A lysine near the end of a target helix stands out at this site: it forms a salt bridge with the starting binder while aromatic rings rest against it. The target is a HAD-IB family phosphatase from Stomatobaculum, and the binder is a 66-residue helical minibinder. Every structure, gain, loss and tie described here is computed rather than measured.

Target sequence: MNVYDFDGTIYRGDSSIDFFVYCLKHYPKTILGMPKFAVCCILYKMKKISKKELKETYFRFLTQINDIEGCVQDFWNQHESNIKEWYLEQRDETDVIITASPEFLISVICERLGIQSLIATKVDFSTGQFLSENCHGEEKVKRFRQRFPNAIPAAFYSDSLSDSPMAKLADRAFFISGDKCREWPENET

Starting binder, the first working design: MRELRRFLRRLVLFPVALVLHVARRALFRDLPNLFSPEAIRRFFAMYRRVVREFDEFEEEEERRRQ

Predicted complex (target, then binder):
């Protein structure tokens, strides 16, 4: 099977940022959480709150959206064109998407693309709480091995060298820059 | 006046974009140097995109009212 990072790799841009901007346009009250988030950043720097509490404050805007599932559907109606053409040309239902972006957001586009396997950061959209570790770097390898304990990716695609742990796991790894695809930069061990 | 309104909105969107820039790097990725030339370029690219999206949304809303 082939494994793909999402943001910047097969999706043009950052879907989590795009989703927040979408929500800000259509649900202006979500801006009211930004002053509180800024205060929480200060409190975090003063060691008064945990990093987990800071992250949860950021996602609390989700509680202001009455129909979050409908919101996500409408978001993708407007943003699915950001899926890169080179991926659409080679996509297969056995593909695995592995991403730090929230599962509730990415699962919808995976369904539309016919992709059955998604490994993502789990966020409870009713509370904004993280239900899993941030799916990034070494955590991606851990999550992949838990889901597919006996599988070796035939190919891995990413736009970020922070994904080198996943790249080392795969038979072949490709580095994406815009629409350009090249071999993963050589890593000496 | 439309131009004054857009100017004031862009002033508000600048700190919004800054918070999003910090949040993106703090929440979903390792915290790289926020002051690197690449990070600064990415910030302004995101800011310009956010401004454009709001300008386009406002124009669509104005057309619907007319």
């Amino acid at each position: 099977m082939n494994v793909y990072d999402f943001d910047g790799t097969i999706y043009r841009g950052d879907s989590s940022i795009d989703f927040f901007v979408y929500c800000l346009k259509h649900y202006p009250k979500t801006i009211l959480g930004m002053p509180k988030f800024a205060v929480c950043c200060i409190l975090y720097k003063m060691k008064k709150i945990s990093k987990k509490e800071l992250k949860e404050t950021y996602f609390r805007f989700l509680t202001q959206i009455n129909d979050i599932e409908g919101c996500v559907q409408d978001f993708w109606n407007q943003h699915e064109s950001n899926i890169k053409e080179w991926y659409l040309e080679q996509r297969d239902e056995t593909d695995v998407i592995i991403t730090a972006s929230p599962e509730f957001l990415i699962s919808v586009i995976c369904e539309r693309l016919g992709i059955q396997s998604l490994i993502a950061t789990k966020v409870d959209f009713s509370t904004g709480q993280f239900l899993s570790e941030n799916c990034h770097g070494e955590e991606k390898v851990k999550r992949f091995r838990q889901r597919f304990p006996n599988a070796i990716p035939a190919a891995f695609y990413s736009d970020s060298l922070s994904d080198s742990p996943m790249a080392k796991l795969a038979d072949r790894a490709f580095f994406i820059s815009g629409d350009k695809c090249r071999e993963w930069p050589e890593n000496e061990t | 006046m439309r131009e004054l309104r857009r100017f004031l909105r862009r002033l508000v969107l600048f700190p919004v974009a800054l918070v999003l820039h910090v949040a993106r790097r703090a929440l979903f990725r390792d915290l790289p140097n926020l002051f690197s030339p690449e990070a600064i370029r990415r910030f302004f690219a995101m800011y310009r995109r956010v401004v454009r999206e709001f300008d386009e949304f406002e124009e669509e809303e104005e057309r619907r009212r007319q």

## Round 1: V16R

Binder V16, in helix 1, rests against target M34. Engineered into the working design, V16R is predicted to loosen binding sharply. The variant has no reliable pose, plausibly because a long, charged side chain suits this greasy patch poorly. Valine stays.

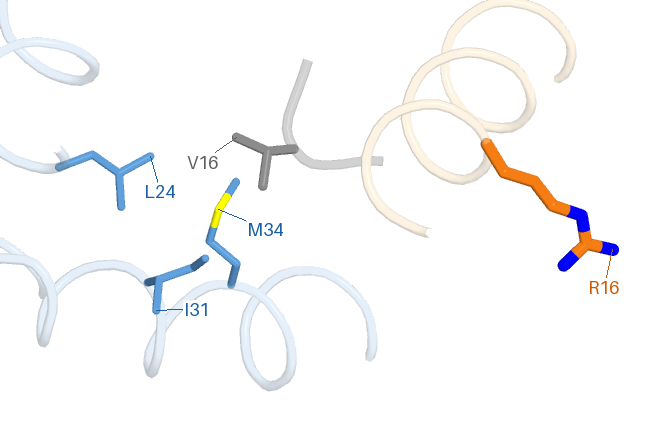
V16R laid onto the earlier design's pose, with the old side chain gray, the new one orange and target L24, I31 and M34 blue. Each close-up shows one of several predicted models, with close polar atoms joined by dashes; the discussion ignores those that don't recur across predictions.

## Round 2: F28S

Binder F28, late in helix 1, contacts target S16, F59 and A100. F28S is computed to be affinity-neutral and is not kept. Serine finds no lasting partner, and binder R24 loses its salt bridge to target D14. The contacts don't explain why this costs so little.

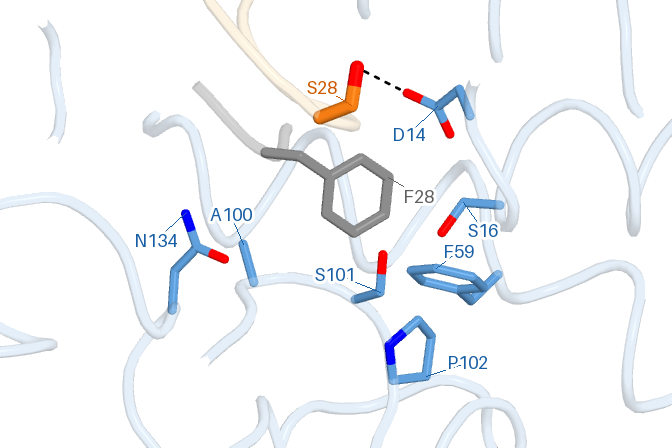
F28S among target residues including D14, S16, F59 and A100.

## Round 3: F57S

In helix 2, binder F57 lies against the target's K25, that central lysine, and H26. What F57S does to predicted binding is essentially nothing. Serine hydrogen-bonds to K25, which may offset the lost packing in this background. F57 stays.

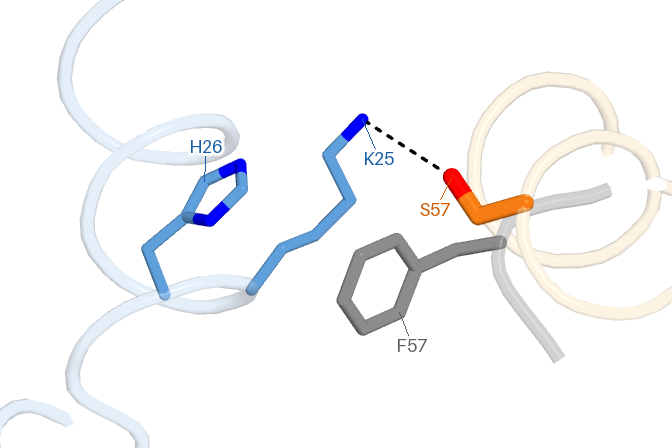
F57S beside target K25 and H26.

## Round 4: L20P

Binder L20, within helix 1, touches target I17 and F20. Introducing L20P roughly preserves modelled binding. Proline keeps both partners while its neighbours shift: binder V19 gains target F20 and Y58, and V22 gains F37, but binder A23 leaves F37 and R24 stops packing against D14. These trades may cancel out, and leucine is retained.

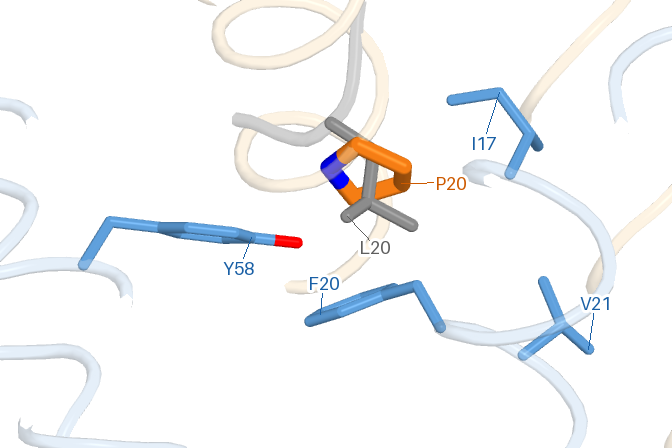
L20P with target I17, F20, V21 and Y58.

## Round 5: D30V

Binder D30, in the loop, only grazes target H136. D30V is predicted to be strongly affinity-reducing and is dropped. No dependable pose emerges. So faint a contact hardly explains the loss, though a branched, nonpolar residue might distort the loop.

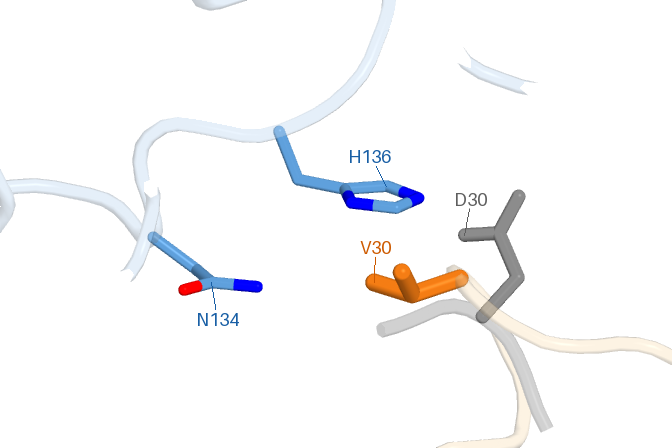
D30V laid onto the earlier design's pose, near target N134 and H136.

## Round 6: V16F

V16F puts a ring where the binder's valine meets target M34. Its expected effect is to reduce binding, so valine stays. The pose is uncertain, but together with V16R this suggests limited room, even for a hydrophobic side chain.

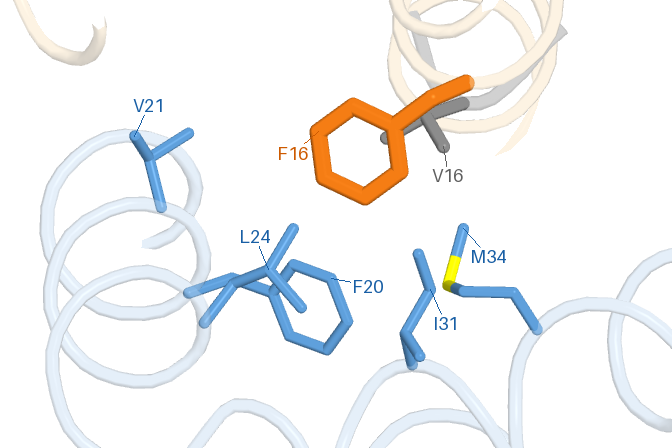
V16F near target F20, V21, L24, I31 and M34.

## Round 7: L27V

Binder L27, in helix 1, leans on target K55 and Y58. Built into the working design, L27V tightens predicted binding and is carried forward. Valine keeps only K55, while binder D30 gains a salt bridge to target K51 and binder R24 loses its bridge to D14. The shorter side chain may let the loop settle nearer K51.

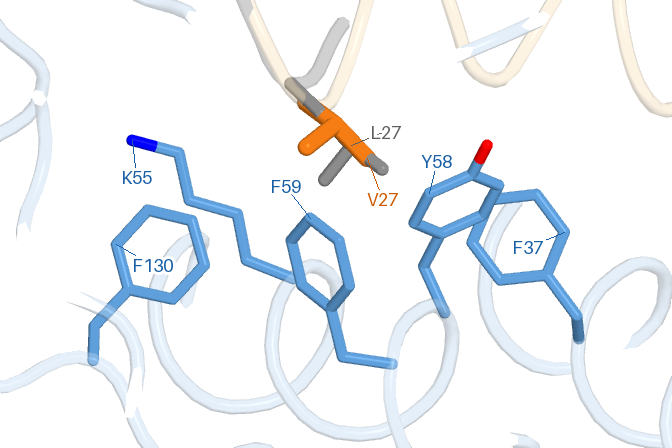
L27V with target residues including F37, K55, Y58 and F59.

## Round 8: E53W

Binder E53, in helix 2, touches target V21 and forms the salt bridge with K25. E53W is modelled as a severely affinity-reducing change and is discarded. The variant cannot be placed reliably. Replacing a charge partner with a bulky ring is the likely problem.

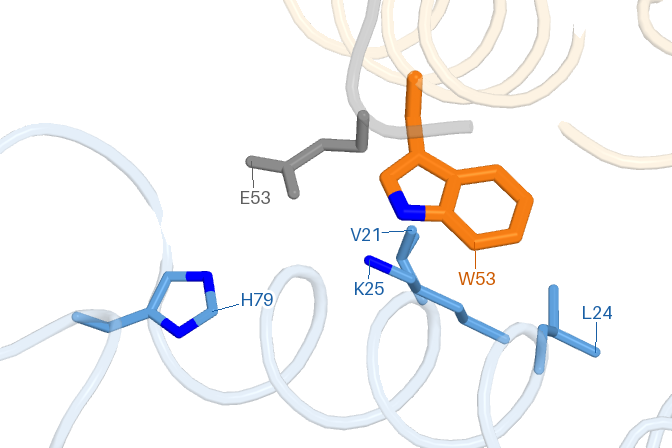
E53W near target V21, L24, K25 and H79.

## Round 9: R42E

R42E reverses a charge in the binder's helix 2, at a position with no consistent target contact. What it does to computed binding is improve it greatly, and it joins L27V in the working design. Glutamate has no steady partner either, and binder A23 loses target Y58, so contacts don't explain the gain. An acid might ease repulsion within this arginine-rich binder or favor the early turns of the helix.

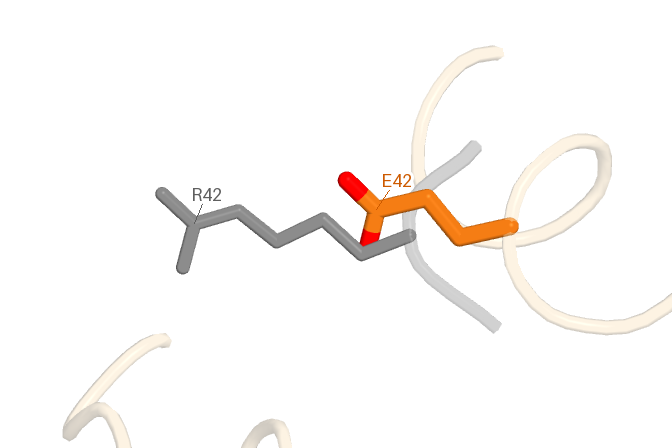
R42E, with no target residue close enough to draw.

## Round 10: L20P

L20P returns in a background where binder L20 contacts target F20 and M34. Here the edit is predicted to loosen binding and is set aside. Proline touches I17 and F20 but not M34, while binder V19 gains target F20 and A23 regains Y58. Unlike in round 4, leucine has an M34 contact to lose, which may explain the difference.

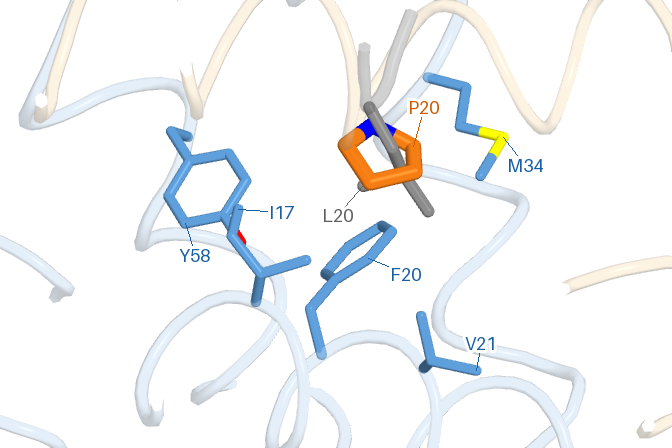
L20P with target I17, F20, V21, M34 and Y58.

## Round 11: F57T

F57T removes the binder ring that lies against target K25 and H26. It is computed to be strongly affinity-reducing and is not kept. Threonine hydrogen-bonds to K25, binder A23 regains target Y58, and binder V27 adds a backbone hydrogen bond to K55. Serine was tolerated with a similar bond to K25, so the changed background or threonine's branching within a helix may be responsible.

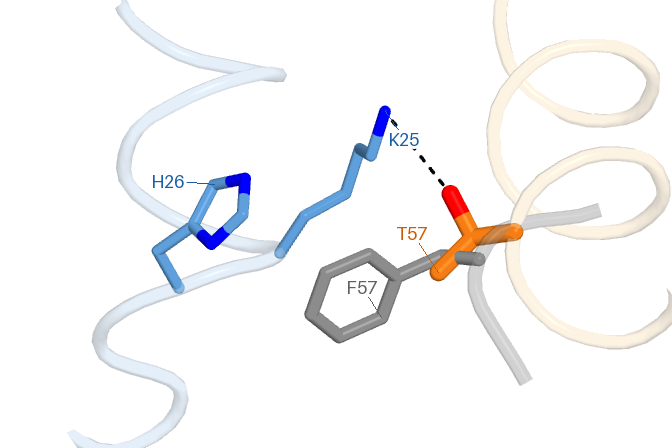
F57T beside target K25 and H26.

## Round 12: A23F

Binder A23, in helix 1, sits against target F37. The predicted effect of A23F is to reduce binding, so alanine stays. The ring reaches target F37, L54, K55 and Y58, but binder L20 loses M34. Despite the added contacts, its bulk may lever the helix out of position.

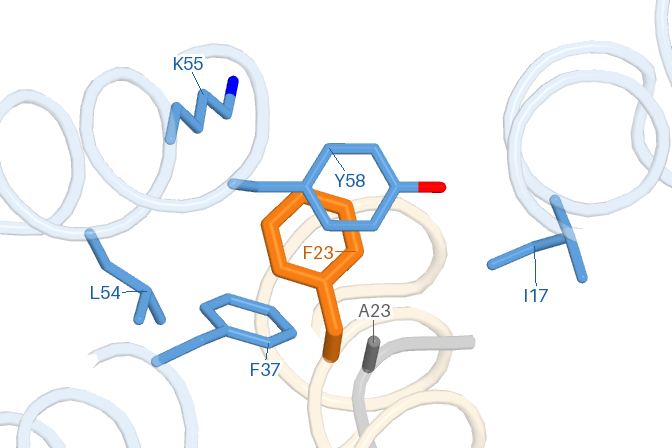
A23F among target I17, F37, L54, K55 and Y58.

## Round 13: F54L

Binder F54, in helix 2, covers target L24 and K25. Placed in the working design, F54L leaves expected binding about the same and is not adopted. Leucine keeps only K25, while binder A23 picks up target Y58 and binder R49 packs against D18, perhaps compensating.

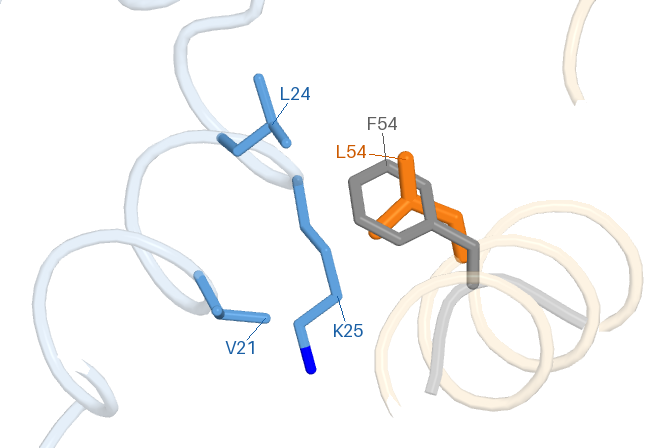
F54L with target V21, L24 and K25.

## Round 14: N33G

Binder N33 is a loop residue with no persistent target contact. N33G is predicted to be affinity-enhancing and is carried forward. Glycine has no steady partner either, but binder R29 gains a hydrogen bond to the backbone of target D7. Glycine's backbone freedom may let the loop position the end of helix 1 better.

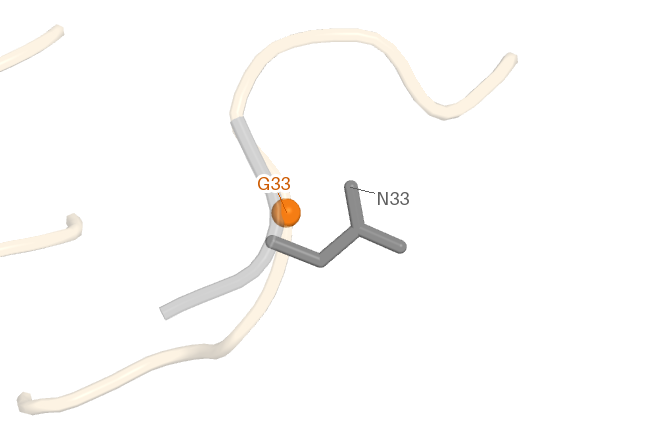
N33G, with no target residue near enough to show.

## Round 15: A23G

A23G removes the binder methyl group that meets target F37. What this does to modelled binding is reduce it steeply, and alanine remains. Glycine only brushes target F37 and C41, and probably destabilizes the helix too. Taken with A23F, this suggests a narrow size window.

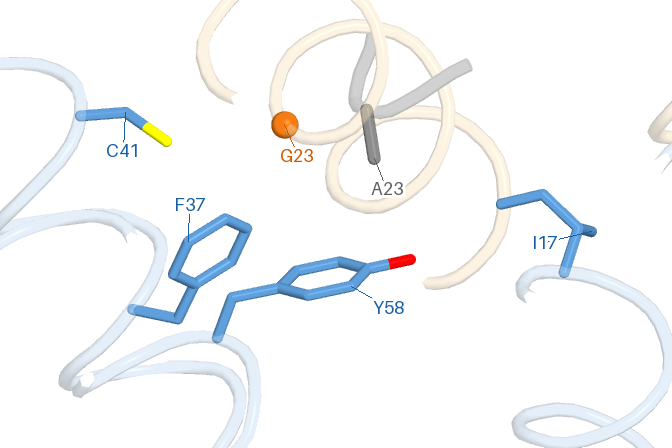
A23G near target I17, F37, C41 and Y58.

## Round 16: F57W

F57W enlarges the binder ring resting on target K25 and H26. In the working design, it loosens predicted binding and is dropped. Tryptophan holds K25 but not H26, and binder M46 loses target I17. The larger ring may displace helix 2.

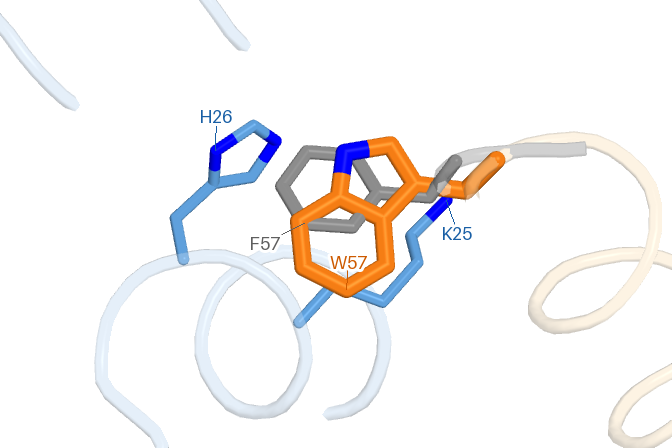
F57W beside target K25 and H26.

## Round 17: F57G

F57G strips away the same binder side chain facing target K25 and H26. It is computed to be heavily affinity-reducing, so phenylalanine stays. Glycine scarcely reaches K25, and although binder E53 gains target V21, binder V16 loses M34. Likely causes are a floppier helix and packing lost with no hydrogen bond in return.

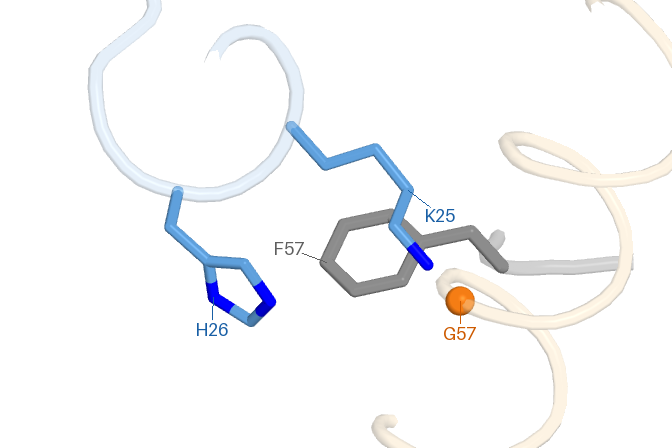
F57G beside target K25 and H26.

## What this target wants

The best design overall carries L27V, N33G and R42E. It is predicted to bind far better than the start, with a confidently modelled interface.

Final binder: MRELRRFLRRLVLFPVALVLHVARRAVFRDLPGLFSPEAIREFFAMYRRVVREFDEFEEEEERRRQ

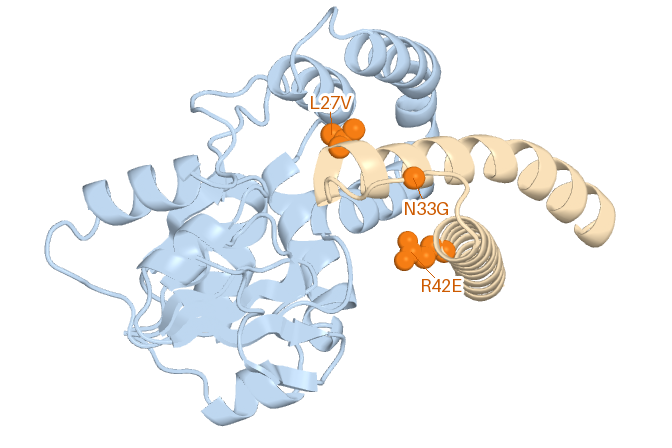
The whole final complex, with the target pale blue, the binder pale orange and side chains that differ from the start as orange spheres.

Along binder helix 1, the predictions favor modestly sized hydrophobic side chains. V16, V19, L20, V22 and A23 cover the target patch formed by F20, I31, M34, F37 and C41, while binder V27 meets target L54 and K55. Valine does best of those tried at 16 and 27, and alanine at 23. Binder F28 packs widely, though serine was tolerated there in the starting design.

Around that patch, the models favor complementary charges. Binder R24 pairs with target D14 again in the final model, as does R29, which also reaches target D159. Binder D30, R49 and E53 pair with target K51, D18 and K25, respectively. Binder F54 and F57 also pack against K25: position 54 accepts leucine, whereas 57 prefers phenylalanine in the later backgrounds. Away from direct contact, the predictions favor glycine at binder position 33 and glutamate at 42.

They argue against bulk at binder positions 16 and 23, glycine at helical positions 23 and 57, proline at 20, and hydrophobic replacements for D30 or E53. An edit that looks neutral in one background is worth checking again once the design has changed.